User: How can a nanobody grip a surface where small hydrophobic patches lie among charged side chains? The target is a bacterial nucleotidyltransferase domain-containing protein.

Target sequence: MTDGLTPEKRKAIVDTLTANPKVERIVLFGSRAIGTFRTTSDIDIALFGENLTLSDQAALAEAIAELPIAQRVDLLVYHSIENATLREEINQHGVEWFARDKLISG

Starting nanobody: EVQLVESGGGLVQPGGSLTLSCAASGFTVSERFMAWYRQAPGKKRELVAFIQRSGLASYMDSVKGRFTISRDNAKNSVYLQMNSLRAEDTAVYYCAAKRPGKPGPSWGQGTLVTVSS

The two are predicted to dock like this:
């Protein structure tokens, strides 16, 4: 399913977020994940990483805001979400953009 | 010139409420990440809450359910509603706005909140 974003925009966002090693997964959700978006729709992103703090979230959101991307990018930290309906939306309809290597180095 | 002016601080009893206001000039609050920080005597300034440009709010764990950050675009202002105040909430509270393309935010002068019986 298309999300209306160029590969270059997606890569810029992923590279910025993954510069923080606490980010374990990046999941697109919202209208772009389910295909109901407009060109001007926000880019809604859930970050997974059990060690992500409020300060990490703020710093990552600020770094994303510096990118030359016209759309607003909203960042949520998954483990901080209290709304069960939103968690369910992310789990059922989210599109994974990034996951750190599943092979646990051993 | 960017200015942030906090108000609404004061002395309040434990369990009480206060509303802090941050009047902004020189930019539109909906265009920036806006935040409230606080600094207790002898401690580092800490992030309490922030609101993303979309209106999405996030909070430190110790204030979740008690504090609400909001903004009023018509008044170009940001608010912090503080309920169920505790002695440990005593601090100078600062409004902050992210500066595009620059490190660090713009700060207001701060407003003192004292929670004491």
């Amino acid at each position: 399913m298309t999300d209306g974003l160029t590969p270059e925009k997606r890569k810029a966002i992923v590279d910025t977020l993954t510069a923080n090693p606490k980010v374990e997964r990046i999941v697109l959700f919202g209208s772009r994940a389910i295909g109901t978006f407009r060109t001007t729709s926000d880019i809604d992103i859930a970050l997974f990483g059990e060690n992500l703090t409020l300060s990490d979230q703020a710093a990552l959101a600020e770094a994303i805001a510096e990118l030359p991307i016209a759309q607003r990018v909203d960042l949520l930290v998954y483990h901080s979400i209290e709304n069960a309906t939103l968690r369910e939306e992310i789990n059922q309809h989210g599109v994974e953009w990034f996951a750190r290597d599943k092979l646990i180095s051993g | 010139e960017v200015q942030l002016v906090e108000s609404g601080g004061g002395l309040v009893q434990p369990g009480g409420s206060l509303t802090l206001s941050c009047a902004a000039s020189g930019f539109t609050v909906s265009e920036r990440f806006m935040a409230w920080y606080r600094q207790a005597p002898g401690k580092k300034r800490e992030l309490v809450a922030f609101i993303q440009r979309s209106g999405l709010a996030s909070y430190m764990d110790s204030v979740k359910g008690r504090f609400t950050i909001s903004r009023d675009n018509a008044k170009n202002s940001v608010y912090l509603q503080m309920n169920s105040l505790r002695a440990e909430d005593t601090a100078v509270y600062y409004c902050a706005a992210k500066r595009p393309g620059k490190p660090g935010p713009s700060w207001g002068q701060g407003t003192l909140v004292t929670v004491s019986s």

Advisor: It has to cover nonpolar surface while finding partners for any polar groups it takes away from water. The structures and binding effects here are all predicted by a model, with no assay behind them. Each design is compared with the baseline, the best so far. Mutations are always in the nanobody, and numbering is sequential along each chain, without an antibody scheme.

User: Is binding lost with F to W at position 50 and Y to N at position 59?

Advisor: Yes, predicted binding declines. In CDR2, F50 rests against target L54, Q57 and A58, while Y59 grazes target L54. This design has no reliably modelled pose, so its contacts cannot explain the loss.

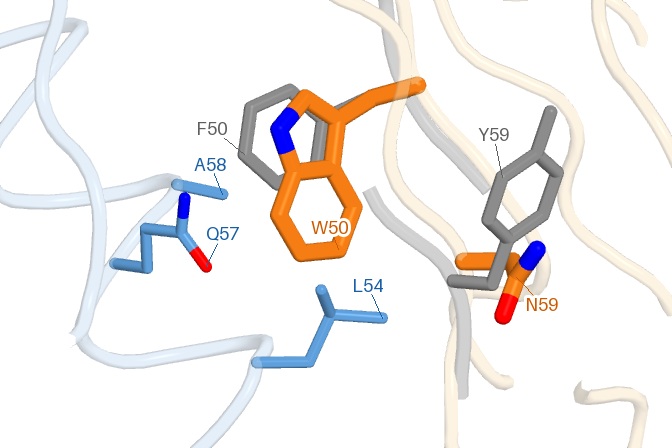
F to W at position 50 and Y to N at position 59, overlaid on the earlier pose, with old side chains gray, new ones orange, and target L54, Q57 and A58 blue. Only one of the repeated predictions is pictured each time, with dashes for its possible hydrogen bonds; the text follows the consensus of the predictions, so the two can differ.

User: Would a design with Y to F at position 59 and P to N at position 100 outcompete the baseline?

Advisor: Plausibly not; they are predicted to be evenly matched. Before and after, position 59 only brushes target L54, and position 100, in CDR3, brushes target E66. The tyrosine hydroxyl seems dispensable.

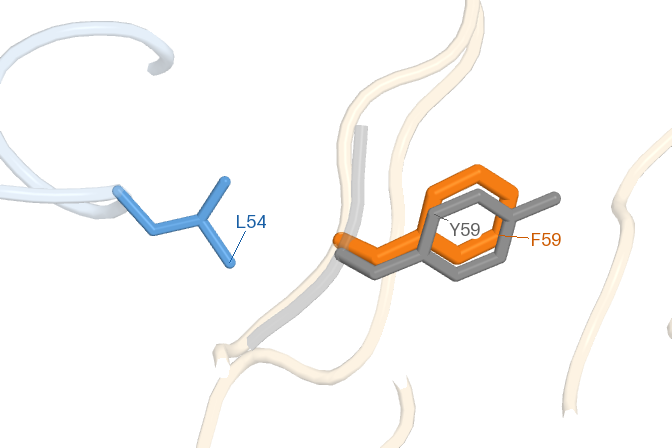
Y to F at position 59, with target L54.

User: Rate F to M at position 50 plus R to H at position 53 as positive, negative or null for affinity.

Advisor: Negative, by prediction. M50 still meets target L54, Q57 and A58, and H53 still meets target R72, but binder L56 loses contact with target D74. Flexible methionine may fill the patch less well than a ring, though either mutation could be responsible.

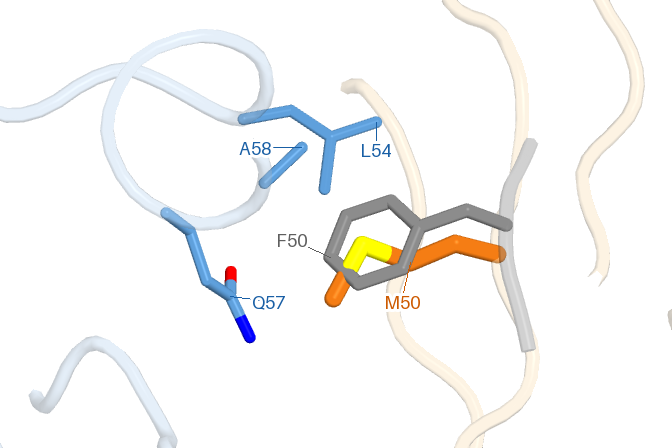
F to M at position 50, with target L54, Q57 and A58.

User: Are Y to L at position 59 and G to V at position 101 likely to strengthen binding?

Advisor: No, they are expected to weaken it. L59 keeps the faint touch on target L54, while V101 loses glycine's glancing contact with target E66. Such small changes explain little; perhaps CDR3 needs glycine's flexibility.

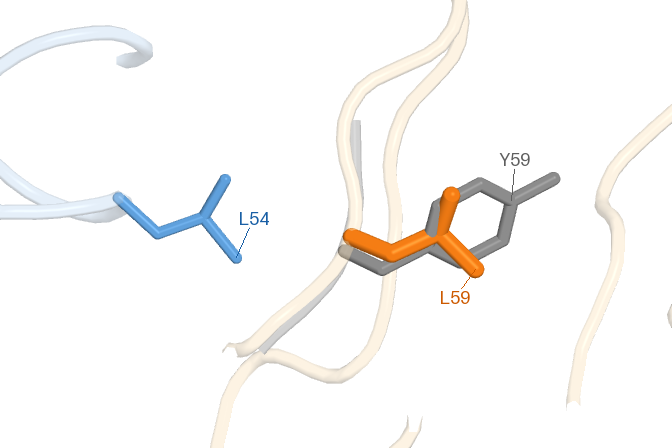
Y to L at position 59, with target L54.

User: With F to Y at position 33 and S to N at position 58, is binding stronger or weaker?

Advisor: Weaker, as modelled. In CDR1, Y33 keeps phenylalanine's contact with target A61, hydrogen-bonds to its backbone, and reaches target E62 and A65. However, N58 lies against target Q57 without serine's hydrogen bond, a loss that may outweigh those gains.

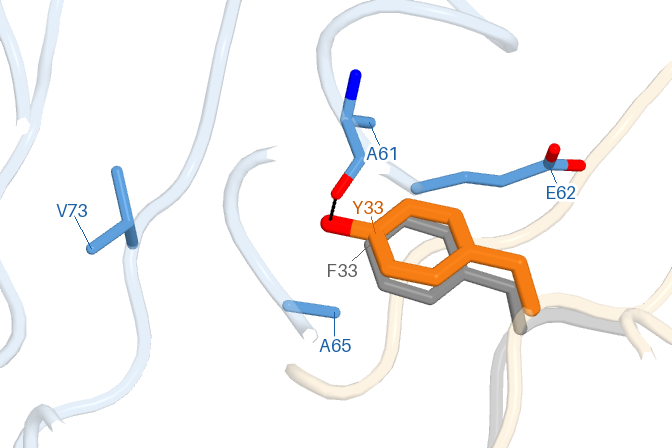
F to Y at position 33, with target A61, E62, A65 and V73.

User: Is binding lost with K to T at position 98 and P to K at position 100?

Advisor: No, it is predicted to be preserved, and the starting design remains the baseline. K98 leans on target E62, which the shorter threonine scarcely reaches, and position 100 still skims target E66. Neither contact looks decisive here.

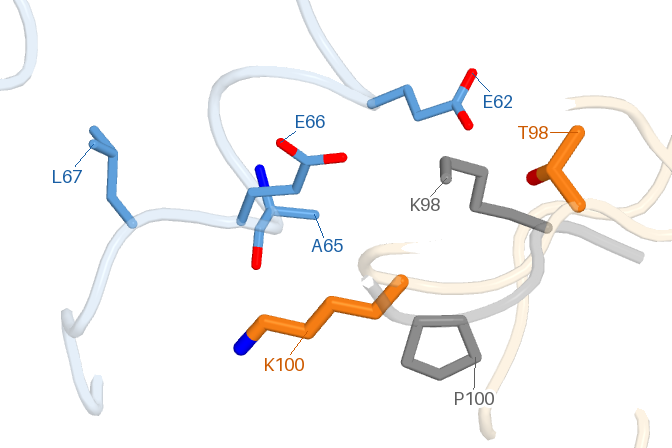
K to T at position 98 and P to K at position 100, with target E62, A65, E66 and L67.

User: Would L to R at position 56 with P to K at position 105 outcompete the baseline?

Advisor: Yes, it is predicted to, and both mutations carry forward. R56 keeps leucine's packing against target D74 and L76 and adds a salt bridge to that aspartate. K105 pairs with target E62, where proline had no lasting contact, and binder Q52 gains contact with target A61. Complementing the acids probably helps, though the two contributions cannot be separated.

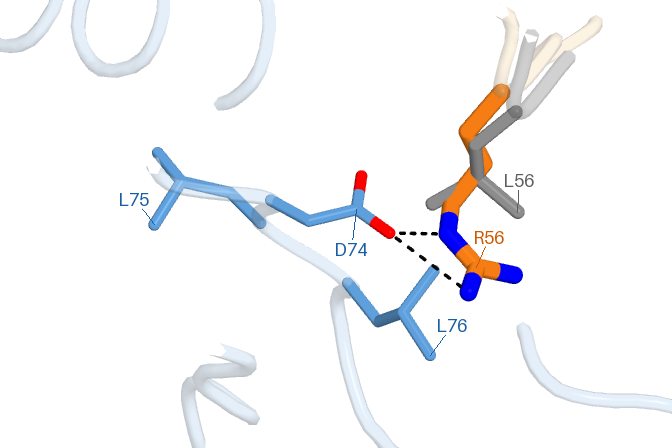
L to R at position 56, with target D74, L75 and L76.

User: How do S to Y at position 54 and S to D at position 58 rate for affinity?

Advisor: Strongly negative, by prediction. Y54 trades serine's hydrogen bond to target D74 for contact with target R72, and binder R56 stops packing against that aspartate. D58 still hydrogen-bonds to target Q57, but brings a possibly unwelcome negative charge to an acidic surface.

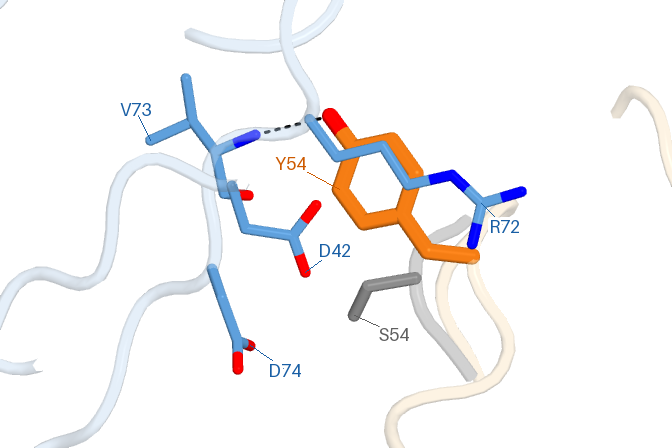
S to Y at position 54, with target D42, R72, V73 and D74.

User: Are S to K at position 54 and K to E at position 105 likely to strengthen binding?

Advisor: No, computed binding is much weaker. K54 replaces serine's hydrogen bond with salt bridges to target D42, D44 and D74, and binder K98 gains one to target E62. But E105 now faces that glutamate with a like charge, and binder Q52 leaves target A61. Repulsion, or the cost of accommodating lysine, may overwhelm the new pairings.

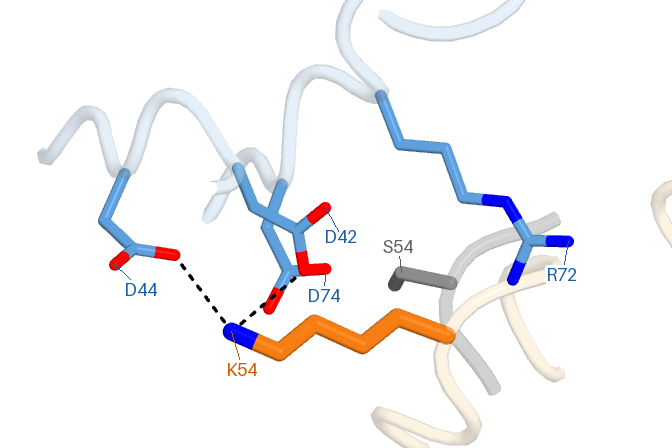
S to K at position 54, with target D42, D44, R72 and D74.

User: Pick the word for Q to F at position 52 with S to N at position 54: stronger or weaker?

Advisor: Far weaker, the model predicts. In the baseline, Q52 hydrogen-bonds to the backbone of target L75, and S54 to target D74. Phenylalanine's side chain cannot make such a bond, but the new pose is too uncertain to establish a cause.

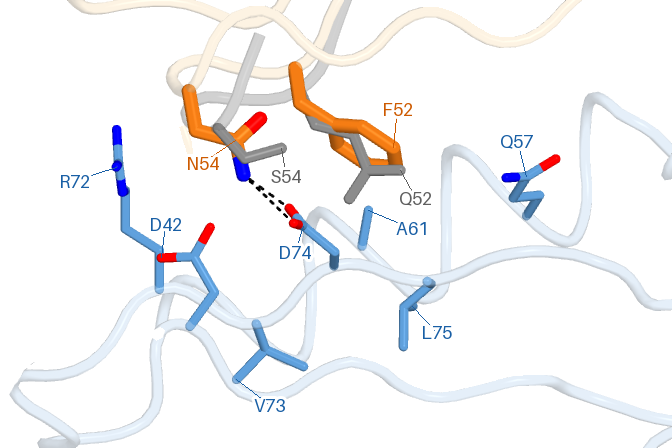
Q to F at position 52 and S to N at position 54, with target residues including A61, D74 and L75.

User: Is binding lost with F to L at position 33 and P to K at position 100?

Advisor: No, a large gain is predicted, and both mutations join the baseline. F33 touches target A58, A61 and E62; L33 keeps the first and last. K100 loses proline's slight contact with target E66. Leucine may fit this helix more comfortably, since lysine at 100 appears earlier in a neutral pair, but the contacts alone do not explain the gain.

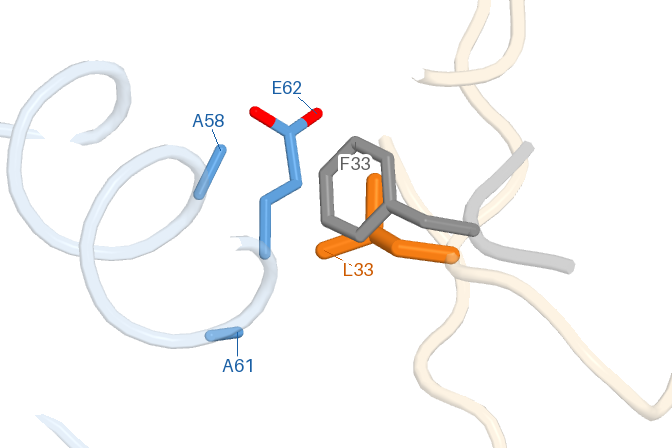
F to L at position 33, with target A58, A61 and E62.

User: Would R to F at position 32 with L to V at position 33 outcompete this baseline?

Advisor: Plausibly not; their predicted binding is similar. Neither residue at 32 steadily engages the target. V33 keeps target E62 and swaps target A58 for A61, while binder R53 loses its backbone hydrogen bond to target R72. A smaller branched hydrophobe seems acceptable at 33.

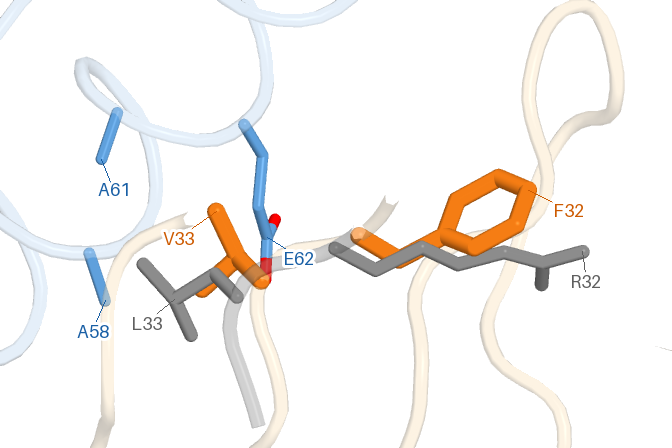
L to V at position 33 and R to F at position 32, with target A58, A61 and E62.

User: Rate L to A at position 33 plus R to L at position 56 for affinity.

Advisor: Very negative, as computed. A33 no longer reaches target A58 and E62. L56 keeps its packing but forfeits the salt bridge to target D74. Binder S54 also loses packing there, and binder R53 its backbone bond. Both mutations plausibly cost something.

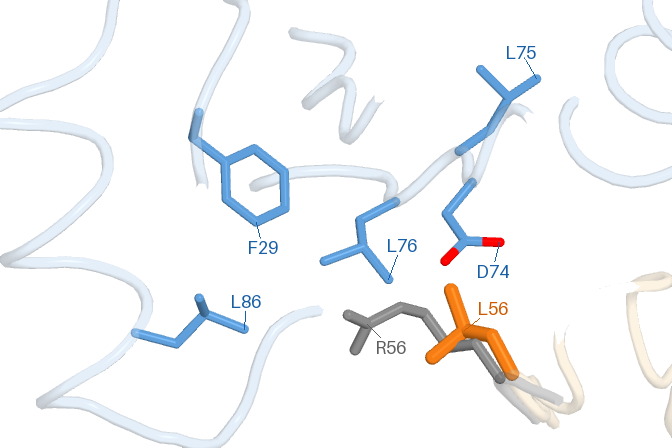
R to L at position 56, with target F29, D74, L75, L76 and L86.

User: Are L to N at position 33 and S to L at position 54 likely to strengthen binding?

Advisor: No, they are predicted to weaken it. Polar N33 only skims the helix that leucine packs against. Binder L54 touches target D42, R72 and D74 but lacks serine's hydrogen bond. The binder also loses R53's backbone bond and K105's salt bridge, so the harm may be spread across the interface.

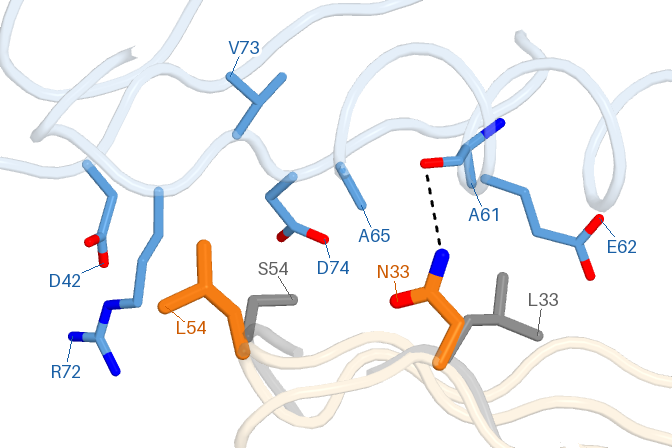
S to L at position 54 and L to N at position 33, with target residues including D42, A61, E62 and D74.

User: Stronger or weaker with Q to R at position 52 and R to E at position 53?

Advisor: Much weaker, in the prediction. Baseline Q52 bonds to the backbone of target L75, while R53 lies against target A65 and R72. Changing size and charge here could disrupt that fit, but no dependable pose emerges to show how.

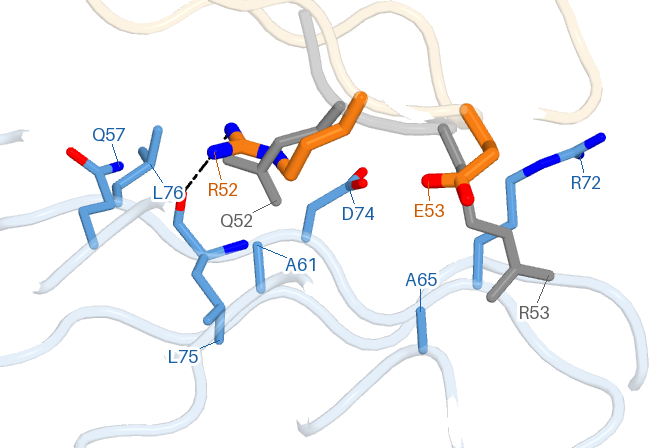
Q to R at position 52 and R to E at position 53, with target residues including A65, R72 and L75.

User: Is binding lost with S to W at position 58 and K to D at position 98?

Advisor: Yes, modelled binding declines sharply. W58 gives up the hydrogen bond to target Q57 and settles against target L76. D98 still touches target E62, but lysine's salt bridge to target E66 becomes a meeting of like charges. Either could account for the drop.

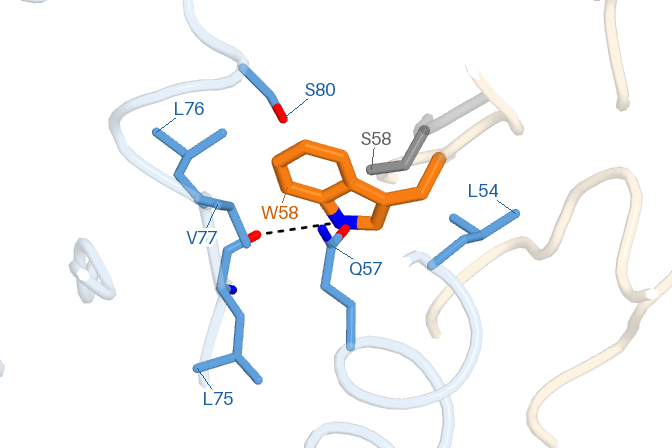
S to W at position 58, with target residues including L54, Q57 and L76.

User: Would R to P at position 53 with K to P at position 100 outcompete the baseline?

Advisor: Plausibly not; the predictions are about level, so the baseline stays. P53 remains against target R72, though without the backbone bond or the contact with target A65. P100 brushes target E66 again. Neither positive charge appears essential.

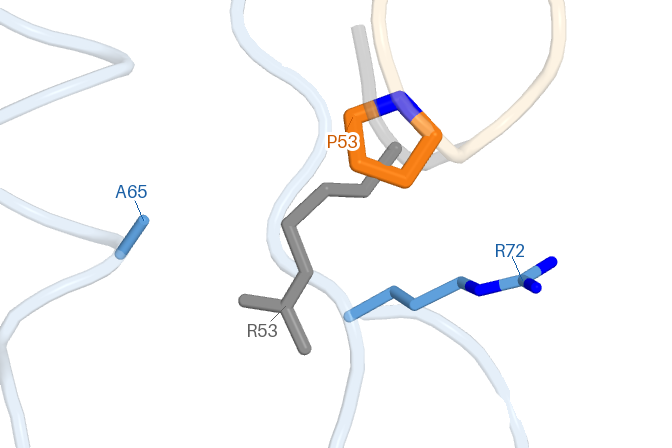
R to P at position 53, with target A65 and R72.

User: Positive, negative or null for Q to V at position 52 with S to A at position 58?

Advisor: Strongly negative for predicted affinity. The hydrogen bonds to target L75 and Q57 both vanish. V52 merely grazes target A61 and D74, binder A58 grazes target L54 and Q57, and binder S54 loses packing. These smaller nonpolar groups seem unable to replace the polar anchors.

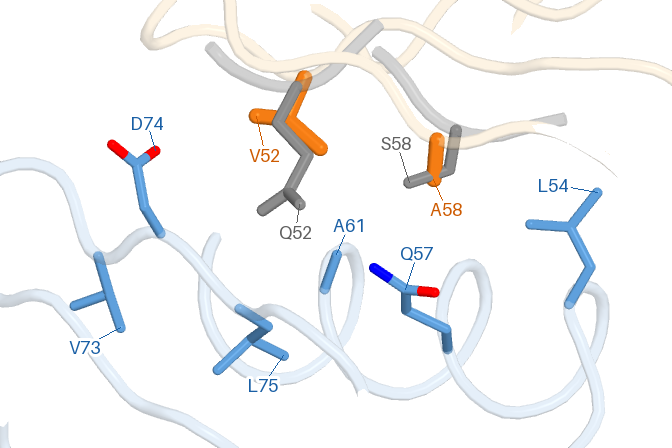
Q to V at position 52 and S to A at position 58, with target residues including Q57, A61, D74 and L75.

User: Are L to F at position 33 and R to L at position 56 likely to strengthen binding?

Advisor: No, they are expected to weaken it greatly. F33 meets target A58 and E62 just as leucine does. L56 loses the salt bridge to target D74, and binder S54 loses packing there. That echoes the other design restoring L56, suggesting the bridge matters, although both also change position 33.

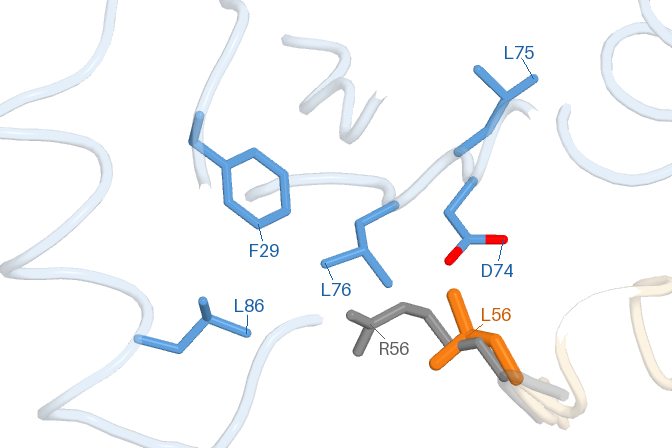
R to L at position 56, with target F29, D74, L75, L76 and L86.

User: Which design is best overall?

Advisor: The baseline carrying F to L at position 33, L to R at position 56, and P to K at positions 100 and 105. It is predicted to bind far better than the start, with a confidently modelled interface.

Final sequence: EVQLVESGGGLVQPGGSLTLSCAASGFTVSERLMAWYRQAPGKKRELVAFIQRSGRASYMDSVKGRFTISRDNAKNSVYLQMNSLRAEDTAVYYCAAKRKGKPGKSWGQGTLVTVSS

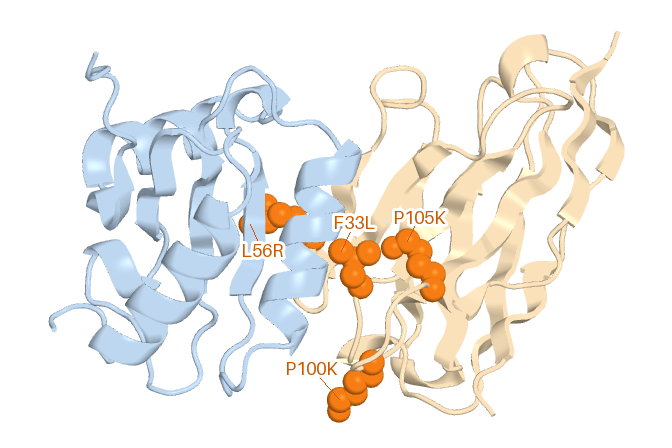
The final complex, with the target pale blue, the binder pale orange, and side chains that differ from the start as orange spheres.

User: What does this target want from a binder?

Advisor: The predictions favor a polar set of contacts from CDR2: Q52 for the backbone of target L75, and small serines at 54 and 58 for target D74 and Q57. Beside these, they favor hydrophobic cover for the helix, with binder L47 and F50 over target L54 and a medium aliphatic side chain, leucine or valine, at 33. Positive charges suit places where they meet acids: R56 with target D74, K105 with target E62 and, less certainly, K98 with target E66. Binder positions 32, 53 and 100 look more tolerant.

Because the mutations come in pairs, these preferences are inferences. The predictions argue against acids at 98 or 105, larger side chains at 54 or 58, replacing F50 or Q52, and tiny or polar residues at 33. They favor keeping the CDR2 side-chain hydrogen bonds over trading them for extra contacts.